# Fitting an Antibody to an Acyl Carrier Protein

How does an antibody hold a surface that is both oily and charged? This site, on the acyl carrier protein of Mycolicibacterium fluoranthenivorans, offers leucines, a methionine and a histidine along a helix, with acidic and basic side chains nearby. A binder must cover nonpolar surface without stranding charges away from water.

Target sequence: MSDTVKGMTATREEVLLAVRELIAERLEIPLAEVPPEAPLFELSGMDSLKLMHGMLLVEQRFGVTVDTNKAITVQTVQDLADLLLSSMEDN

Starting antibody Fv: VH: QVQLQQSGAELMKPGASVKISCKATGYTFTDHDMEWVKQRPGHGLEWIGEIDPEDGDTHYNEKFKGKATFTADKSSNTAYMQLSSLTSEDSAVYYCARLDLGNGISLDYWGQGTSVTVSS VL: DIKMTQSPSSMYASLGERVTITCKASQDIFFFVNWFQQKPGKSPKTLIYRSKLLADGVPSRFSGSGSGQDYSLTISSLEYEDMGIYYCLQLFSYPLTFGSGTKLEIK

A model of the two together, with the target as the first chain:
């Protein structure tokens, strides 16, 4: 992502796409197999380590830090994207 | 004040089994996976595997499948590793270590180690 | 499995010297590296996580760097208390794997 994304409010759609792309890449599966409604632990090849890698890489891309107490409530791909959006708005 | 207190040294005969404990204090036991690590002189550190104490889910290094078995007891905040069918190659110091996922993924606290000696 | 090739296996250095220890991973591990110090008779102590972040209480003379497959630990000015064995660990993929260790001895 360019520097302009870090200095601008990213749309919900942009954040969701970025999250889906990072997860798909980490799991080595097609983007189409990472729909927004998918439960994170039902994605093919997902485990706790890969999920935390994904979260940390997304935080790095968007320059935010996610509250770990809120992170434990994340169940779906969309939930993760929404958590990141709320963390970006708090910046 | 996170502490991981391991059980004491064990002197074992070949073919026996041993169970090593790792009692956690100073944090919420179920919030962190527990890692197990083997150290033999001249062989460095080897990751044996891990257990999630919340649901009992495990990951084993394939090298140790059938050798090591992990359990956790939430009521006593204690993780366990059982080593079966002991041989002299199992003589080592064994560590538990806490996995912290929330700060960039680290083994942030280590137990003091448990020496297992298998007489040949 | 990801292999961590650590070098050197041992070294002698003088007080005040700059010391660098390296680990090369067999694939990209995206900064998910810990560095540990193990003093004689003690359990390992975490120095660095996520390639370059200092763990709490670790002196600022320790630093980590690297990217992709290539990572290093640097001690900017060696002190007597830094004697021990140093290990890297990748935490990117199961099974977690350590480097073979570097024994640091002081002349």
């Amino acid at each position: 992502m360019s520097d302009t994304v870090k200095g601008m409010t990213a749309t919900r759609e942009e954040v969701l796409l970025a999250v889906r792309e990072l997860i798909a890449e980490r799991l080595e599966i097609p983007l189409a197999e990472v729909p927004p409604e998918a439960p994170l632990f039902e994605l093919s090849g997902m485990d706790s380590l890969k999920l935390m890698h994904g979260m940390l890489l997304v935080e790095q891309r968007f320059g935010v830090t996610v509250d770990t107490n809120k992170a434990i409530t994340v169940q779906t791909v969309q939930d993760l994207a929404d958590l990141l959006l709320s963390s970006m708005e708090d910046n | 004040q996170v502490q991981l207190q391991q059980s004491g040294a064990e002197l074992m005969k070949p073919g026996a089994s041993v169970k090593i404990s790792c009692k956690a204090t100073g944090y919420t036991f179920t919030d962190h996976d527990m890692e197990w690590v083997k150290q033999r002189p001249g062989h460095g550190l080897e990751w044996i595997g891990e257990i999630d104490p919340e649901d009992g889910d495990t990951h084993y290094n394939e090298k140790f499948k059938g050798k090591a078995t992990f359990t956790a007891d939430k009521s006593s905040n204690t993780a366990y590793m059982q080593l079966s069918s002991l041989t002299s190659e199992d003589s080592a110091v064994y560590y538990c270590a806490r996995l912290d996922l929330g700060n960039g993924i680290s083994l942030d606290y280590w137990g003091q180690g448990t020496s297992v000696t298998v007489s040949s | 499995d990801i292999k961590m090739t650590q070098s050197p296996s041992s070294m002698y250095a003088s007080l005040g010297e700059r010391v660098t220890i390296t680990c090369k991973a067999s694939q990209d591990i995206f900064f998910f590296v810990n560095w540990f110090q193990q003093k004689p008779g003690k359990s390992p102590k975490t120095l660095i996580y996520r390639s370059k972040l200092l763990a709490d209480g670790v002196p600022s003379r320790f630093s980590g760097s690297g990217s992709g497959q290539d990572y290093s630990l640097t001690i900017s000015s060696l002190e007597y208390e830094d004697m021990g064995i140093y290990y890297c660990l990748q935490l990117f993929s199961y099974p977690l794997t350590f480097g073979s260790g570097t024994k640091l001895e002081i002349k």

All structures and outcomes here are computed, not measured. H: and L: mark the binder's heavy and light chains, and target residues have no prefix. Numbering runs sequentially along each chain. Each candidate is built on the running best, initially the starting design, and compared with it.

## CDR-H3 and CDR-L3 around Leu49

H:Ile105 rests against Leu49, Met52, His53 and Leu56. If we change H:Ile105 to Phe, does the antibody lose grip?

Prediction: Yes, its grip loosens. The candidate has no reliable pose, so its contacts are unknown. Perhaps the ring is too bulky for this space.

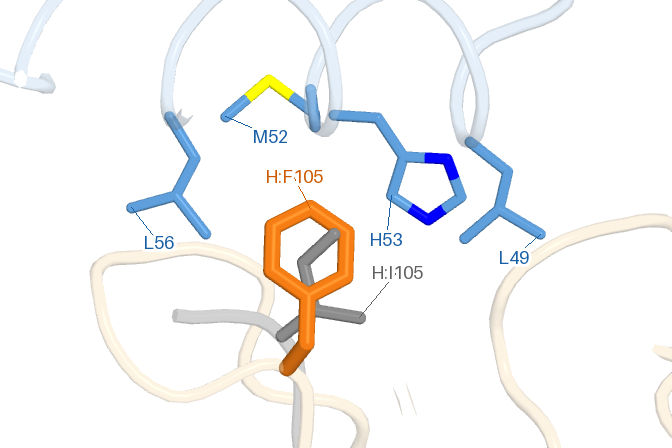
H:Ile105 to Phe, with the old side chain gray, the new one orange, and target residues Leu49, Met52, His53 and Leu56 blue. Throughout, dashed lines are the polar contacts of just the one model drawn; the text counts only contacts that most of the models share.

What does changing H:Ile105 to Pro, against that same patch, do to binding?

Prediction: It erodes binding. The placement is again uncertain. Proline is nonpolar, but it reaches less far and constrains the backbone, and either could spoil the fit.

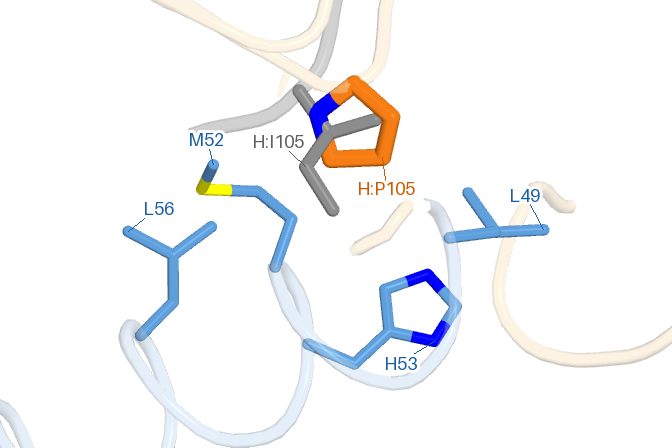
H:Ile105 to Pro, beside Leu49, Met52, His53 and Leu56.

L:Tyr94 leans on Leu49. How does binding shift if we change L:Tyr94 to Arg?

Prediction: It strengthens greatly, and this candidate becomes the running best. Arginine keeps the Leu49 contact and adds a salt bridge with Asp47. It probably suits this boundary because its hydrocarbon stem can lie against leucine while its positive tip meets the acid.

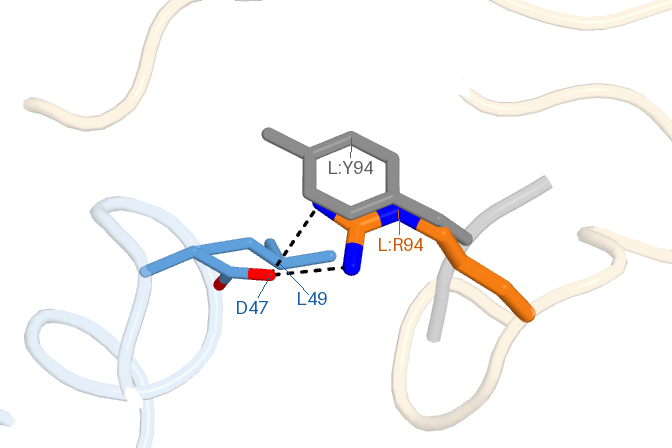
L:Tyr94 to Arg, beside Asp47 and Leu49.

H:Leu101 now touches Ser48, Leu49 and Met52, adjoining the H:Ile105 patch. The L:Leu91 backbone hydrogen-bonds to His53, and L:Arg94 pairs with Asp47. Is grip lost if we combine H:Leu101 to Ile, H:Ile105 to His, L:Leu91 to Phe and L:Arg94 to Tyr?

Prediction: Yes, a great deal. No dependable pose emerges. Giving up the salt bridge probably contributes, but the four effects cannot be separated.

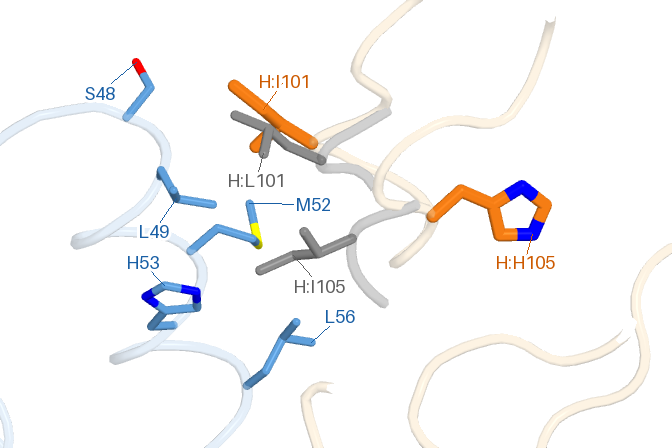
H:Leu101 to Ile and H:Ile105 to His, overlaid on the earlier design's pose beside Ser48, Leu49, Met52, His53 and Leu56.

## The helical face from Ser48 to Gln60

In CDR-L1, L:Phe32 lies against His53, Leu56 and Leu57. What happens to binding when we change L:Phe32 to Leu?

Prediction: It falls sharply. The new contacts cannot be assigned, but hydrophobicity alone seems insufficient. A flat ring may cover this surface in a way that a branched chain cannot.

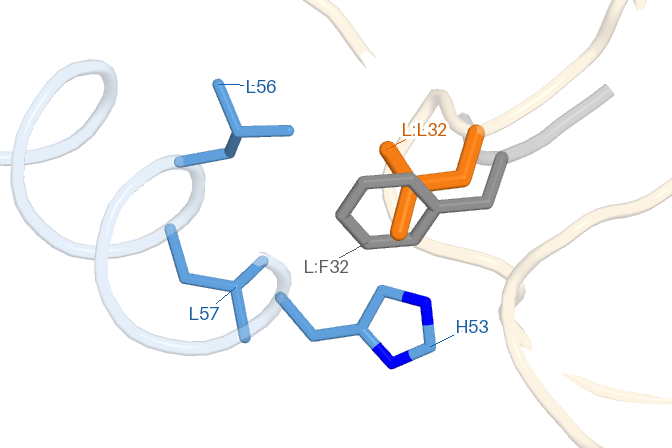
L:Phe32 to Leu, beside His53, Leu56 and Leu57.

Back in CDR-H3, H:Leu101 covers Ser48, Leu49 and Met52. Which way does binding move if we change H:Leu101 to Gly?

Prediction: It weakens greatly. Glycine only grazes Met52 and Leu56. Lost packing is the likely cause, and a more flexible loop may add to the cost.

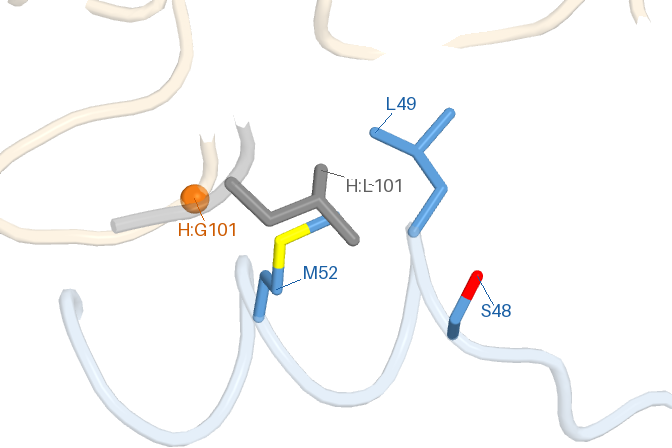
H:Leu101 to Gly, beside Ser48, Leu49 and Met52.

L:Phe31 touches Gln60, while H:Leu101, L:Leu91 and L:Arg94 make the contacts already described. Does the grip slip with H:Leu101 to Arg, L:Phe31 to Trp, L:Leu91 to Val and L:Arg94 to Met together?

Prediction: Yes, badly. The antibody cannot be placed with confidence. Putting a charge on nonpolar surface and removing the partner of Asp47 are both plausible costs, though neither is tested alone here.

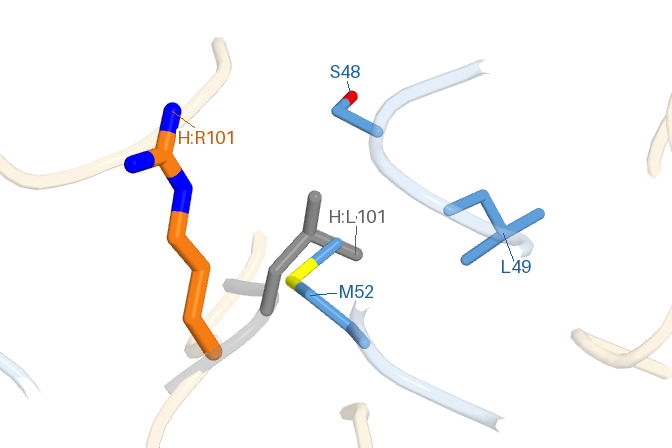
H:Leu101 to Arg, beside Ser48, Leu49 and Met52.

In CDR-L2, L:Arg50 touches Leu56 and hydrogen-bonds to its backbone. L:Phe92 lies against Arg26 and His53, with its own backbone bonded to Arg26. What follows from changing L:Arg50 to Val and L:Phe92 to Val, along with H:Leu101 to Arg and L:Phe32 to Tyr on the helical face?

Prediction: Binding erodes severely. There is no trustworthy pose to inspect. Several packing contacts are altered at once, so no single substitution can take the blame.

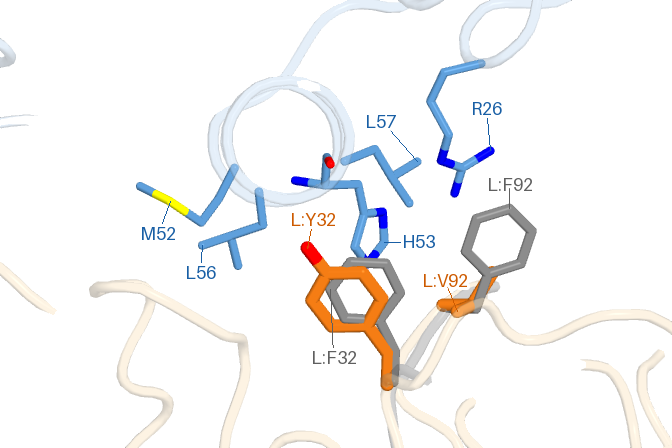
L:Phe32 to Tyr and L:Phe92 to Val, overlaid on the earlier design's pose beside Arg26, Met52, His53, Leu56 and Leu57.

H:Gly104 just brushes Leu56. How does binding respond if we change H:Gly104 to Tyr?

Prediction: It weakens. Despite its size, tyrosine also only brushes Leu56. Meanwhile L:Arg50 gains a hydrogen bond to Gln60 but loses both its packing against Leu56 and its bond to that backbone. The added bulk may force a poor trade elsewhere in the interface.

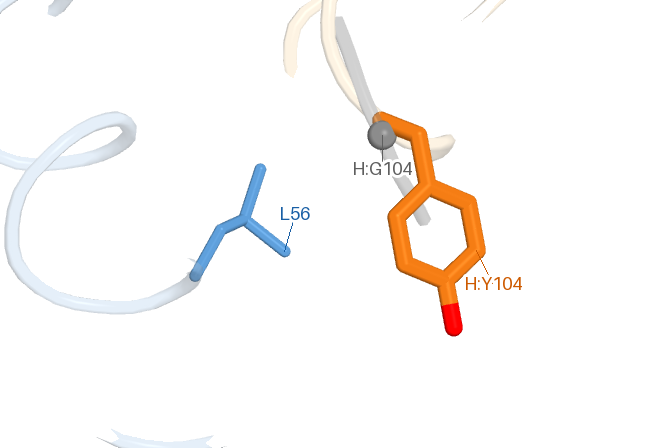
H:Gly104 to Tyr, beside Leu56.

Return to the contact with Ser48, Leu49 and Met52. Does changing H:Leu101 to Ser loosen the hold?

Prediction: Yes, greatly. The pose is unresolved, but serine and glycine together suggest that this position needs a substantial nonpolar side chain.

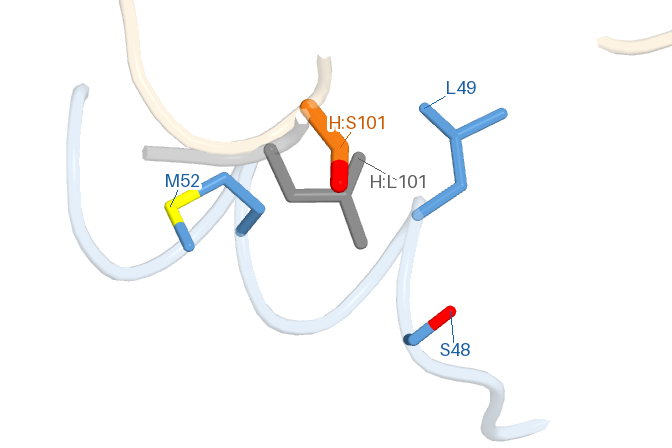
H:Leu101 to Ser, beside Ser48, Leu49 and Met52.

H:Ile105 still spans Leu49, Met52, His53 and Leu56. What is the effect of changing H:Ile105 to Asn?

Prediction: Binding drops steeply. No convincing arrangement is found. Asparagine is close to isoleucine in size, but its amide is costly to bury without partners. The milder losses with phenylalanine and proline suggest that nonpolar character matters most, with shape also counting.

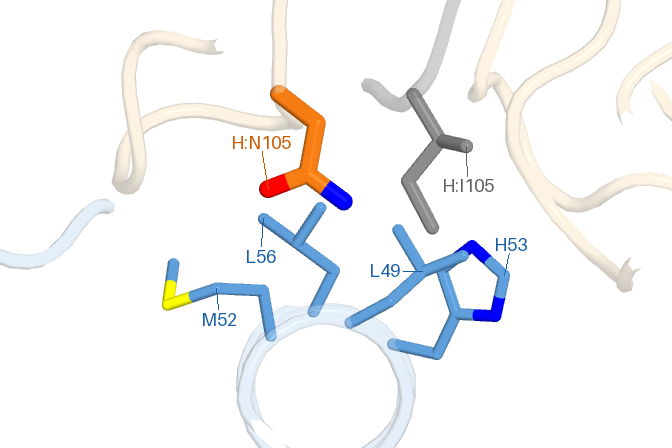
H:Ile105 to Asn, beside Leu49, Met52, His53 and Leu56.

## The light-chain loops, His53 and the charged rim

L:Arg94 pairs with Asp47 and rests on Leu49. How does binding shift if we change L:Arg94 to Lys?

Prediction: It weakens. Lysine keeps both interactions, so the contacts alone do not explain the loss. Arginine's broad, flat tip may offer better hydrogen-bond geometry.

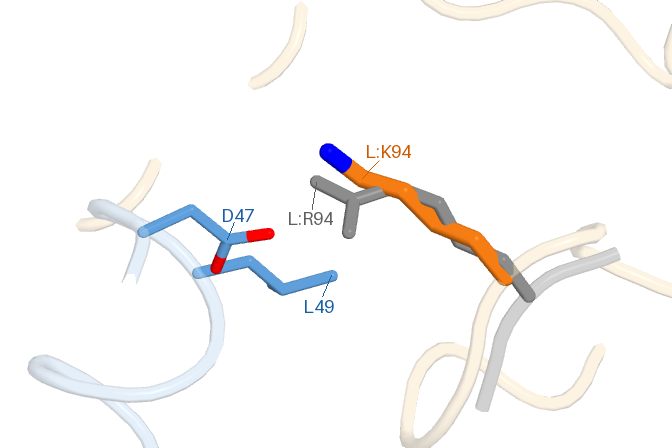
L:Arg94 to Lys, beside Asp47 and Leu49.

L:Phe32 covers His53, Leu56 and Leu57. Does the antibody lose grip if L:Phe32 to Tyr is the only substitution?

Prediction: Yes, its grip loosens drastically. Without a reliable pose we can only infer why: the added hydroxyl may be crowded, or buried with nothing to bond to.

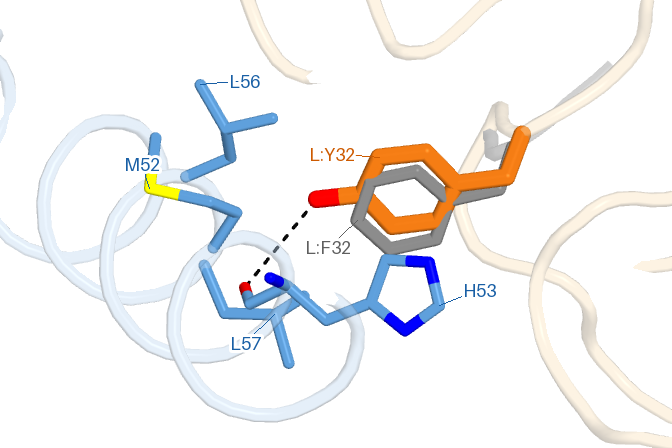
L:Phe32 to Tyr, beside Met52, His53, Leu56 and Leu57.

L:Phe92 sits against Arg26 and His53, with a backbone hydrogen bond to Arg26. What does changing L:Phe92 to Tyr do?

Prediction: It boosts binding, and L:Tyr92 joins L:Arg94 in the running best. The contacts are unchanged and leave the gain unexplained. A hydroxyl may be more comfortable among these polar neighbours than near the leucines facing L:Phe32.

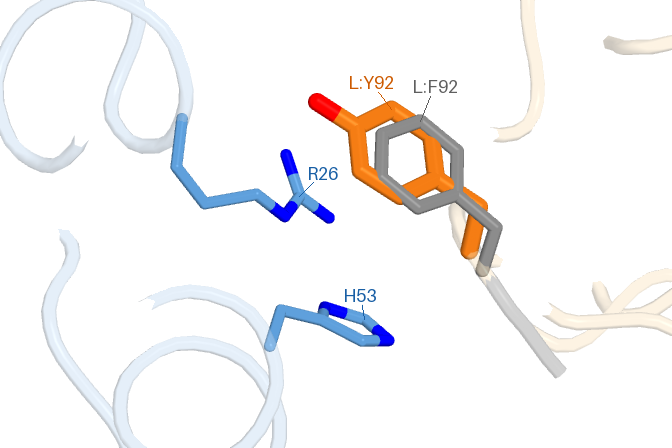
L:Phe92 to Tyr, beside Arg26 and His53.

L:Phe30 touches Leu57 and L:Ser93 skims Arg26, while H:Ser106 and L:Val33 make no lasting target contact. How does binding move with H:Ser106 to Ile, L:Phe30 to Asn, L:Val33 to Ile and L:Ser93 to Arg?

Prediction: It strengthens, and all four substitutions are kept. L:Asn30 still touches Leu57. L:Arg93 forms a salt bridge with Glu28, though it also sits near the like charge of Arg26, and L:Arg50 loses its hydrogen bond to the Leu56 backbone. The new bridge may outweigh these costs, but no candidate isolates it.

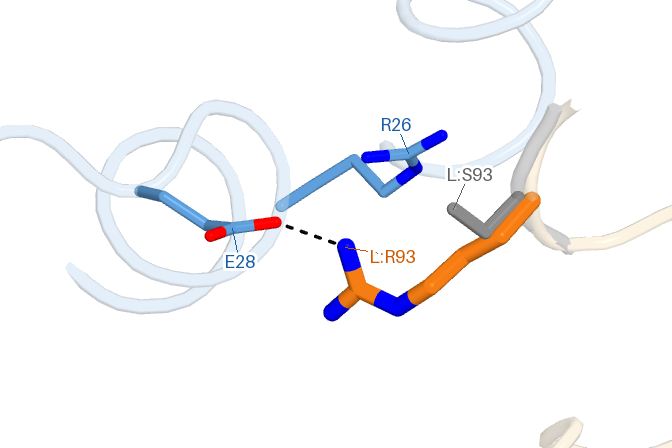
L:Ser93 to Arg, beside Arg26 and Glu28.

## The whole interface

This last candidate is the best overall. It carries H:Ile106, L:Asn30, L:Ile33, L:Tyr92, L:Arg93 and L:Arg94, has a confidently modelled interface, and is predicted to bind far better than the starting design.

Final sequence: VH: QVQLQQSGAELMKPGASVKISCKATGYTFTDHDMEWVKQRPGHGLEWIGEIDPEDGDTHYNEKFKGKATFTADKSSNTAYMQLSSLTSEDSAVYYCARLDLGNGIILDYWGQGTSVTVSS VL: DIKMTQSPSSMYASLGERVTITCKASQDINFFINWFQQKPGKSPKTLIYRSKLLADGVPSRFSGSGSGQDYSLTISSLEYEDMGIYYCLQLYRRPLTFGSGTKLEIK

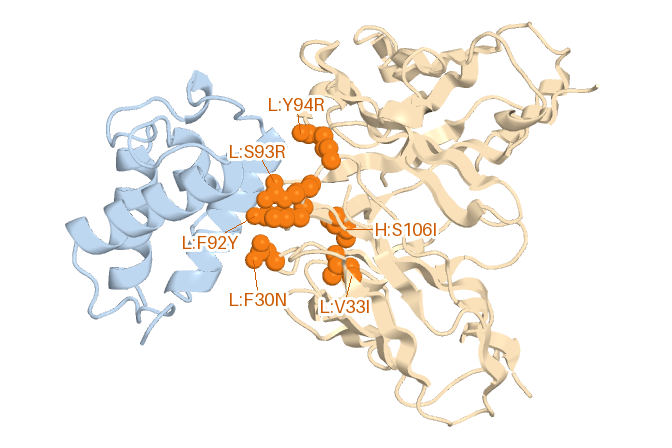
The final complex, with the target pale blue, the binder pale orange, and side chains that differ from the start as orange spheres.

So what does this target want? Over the helix, the predictions favor closely fitted nonpolar side chains: H:Leu101, H:Ile105 and L:Phe32. Around them, L:Asn30, L:Phe31 and L:Arg50 add packing, while the backbones of L:Leu91 and L:Tyr92 hydrogen-bond to His53 and Arg26 respectively.

At the charged rim, they favor L:Arg94 over tyrosine or lysine opposite Asp47, and L:Tyr92 over phenylalanine beside Arg26. L:Arg93 opposite Glu28 is supported only as part of a group.

They argue against small or polar replacements for H:Leu101, against phenylalanine, proline or asparagine in place of H:Ile105, and against a bulky ring in place of H:Gly104. Even mild-looking substitutions deserve caution on the helical face, where replacing L:Phe32 with either leucine or tyrosine carries a large predicted cost.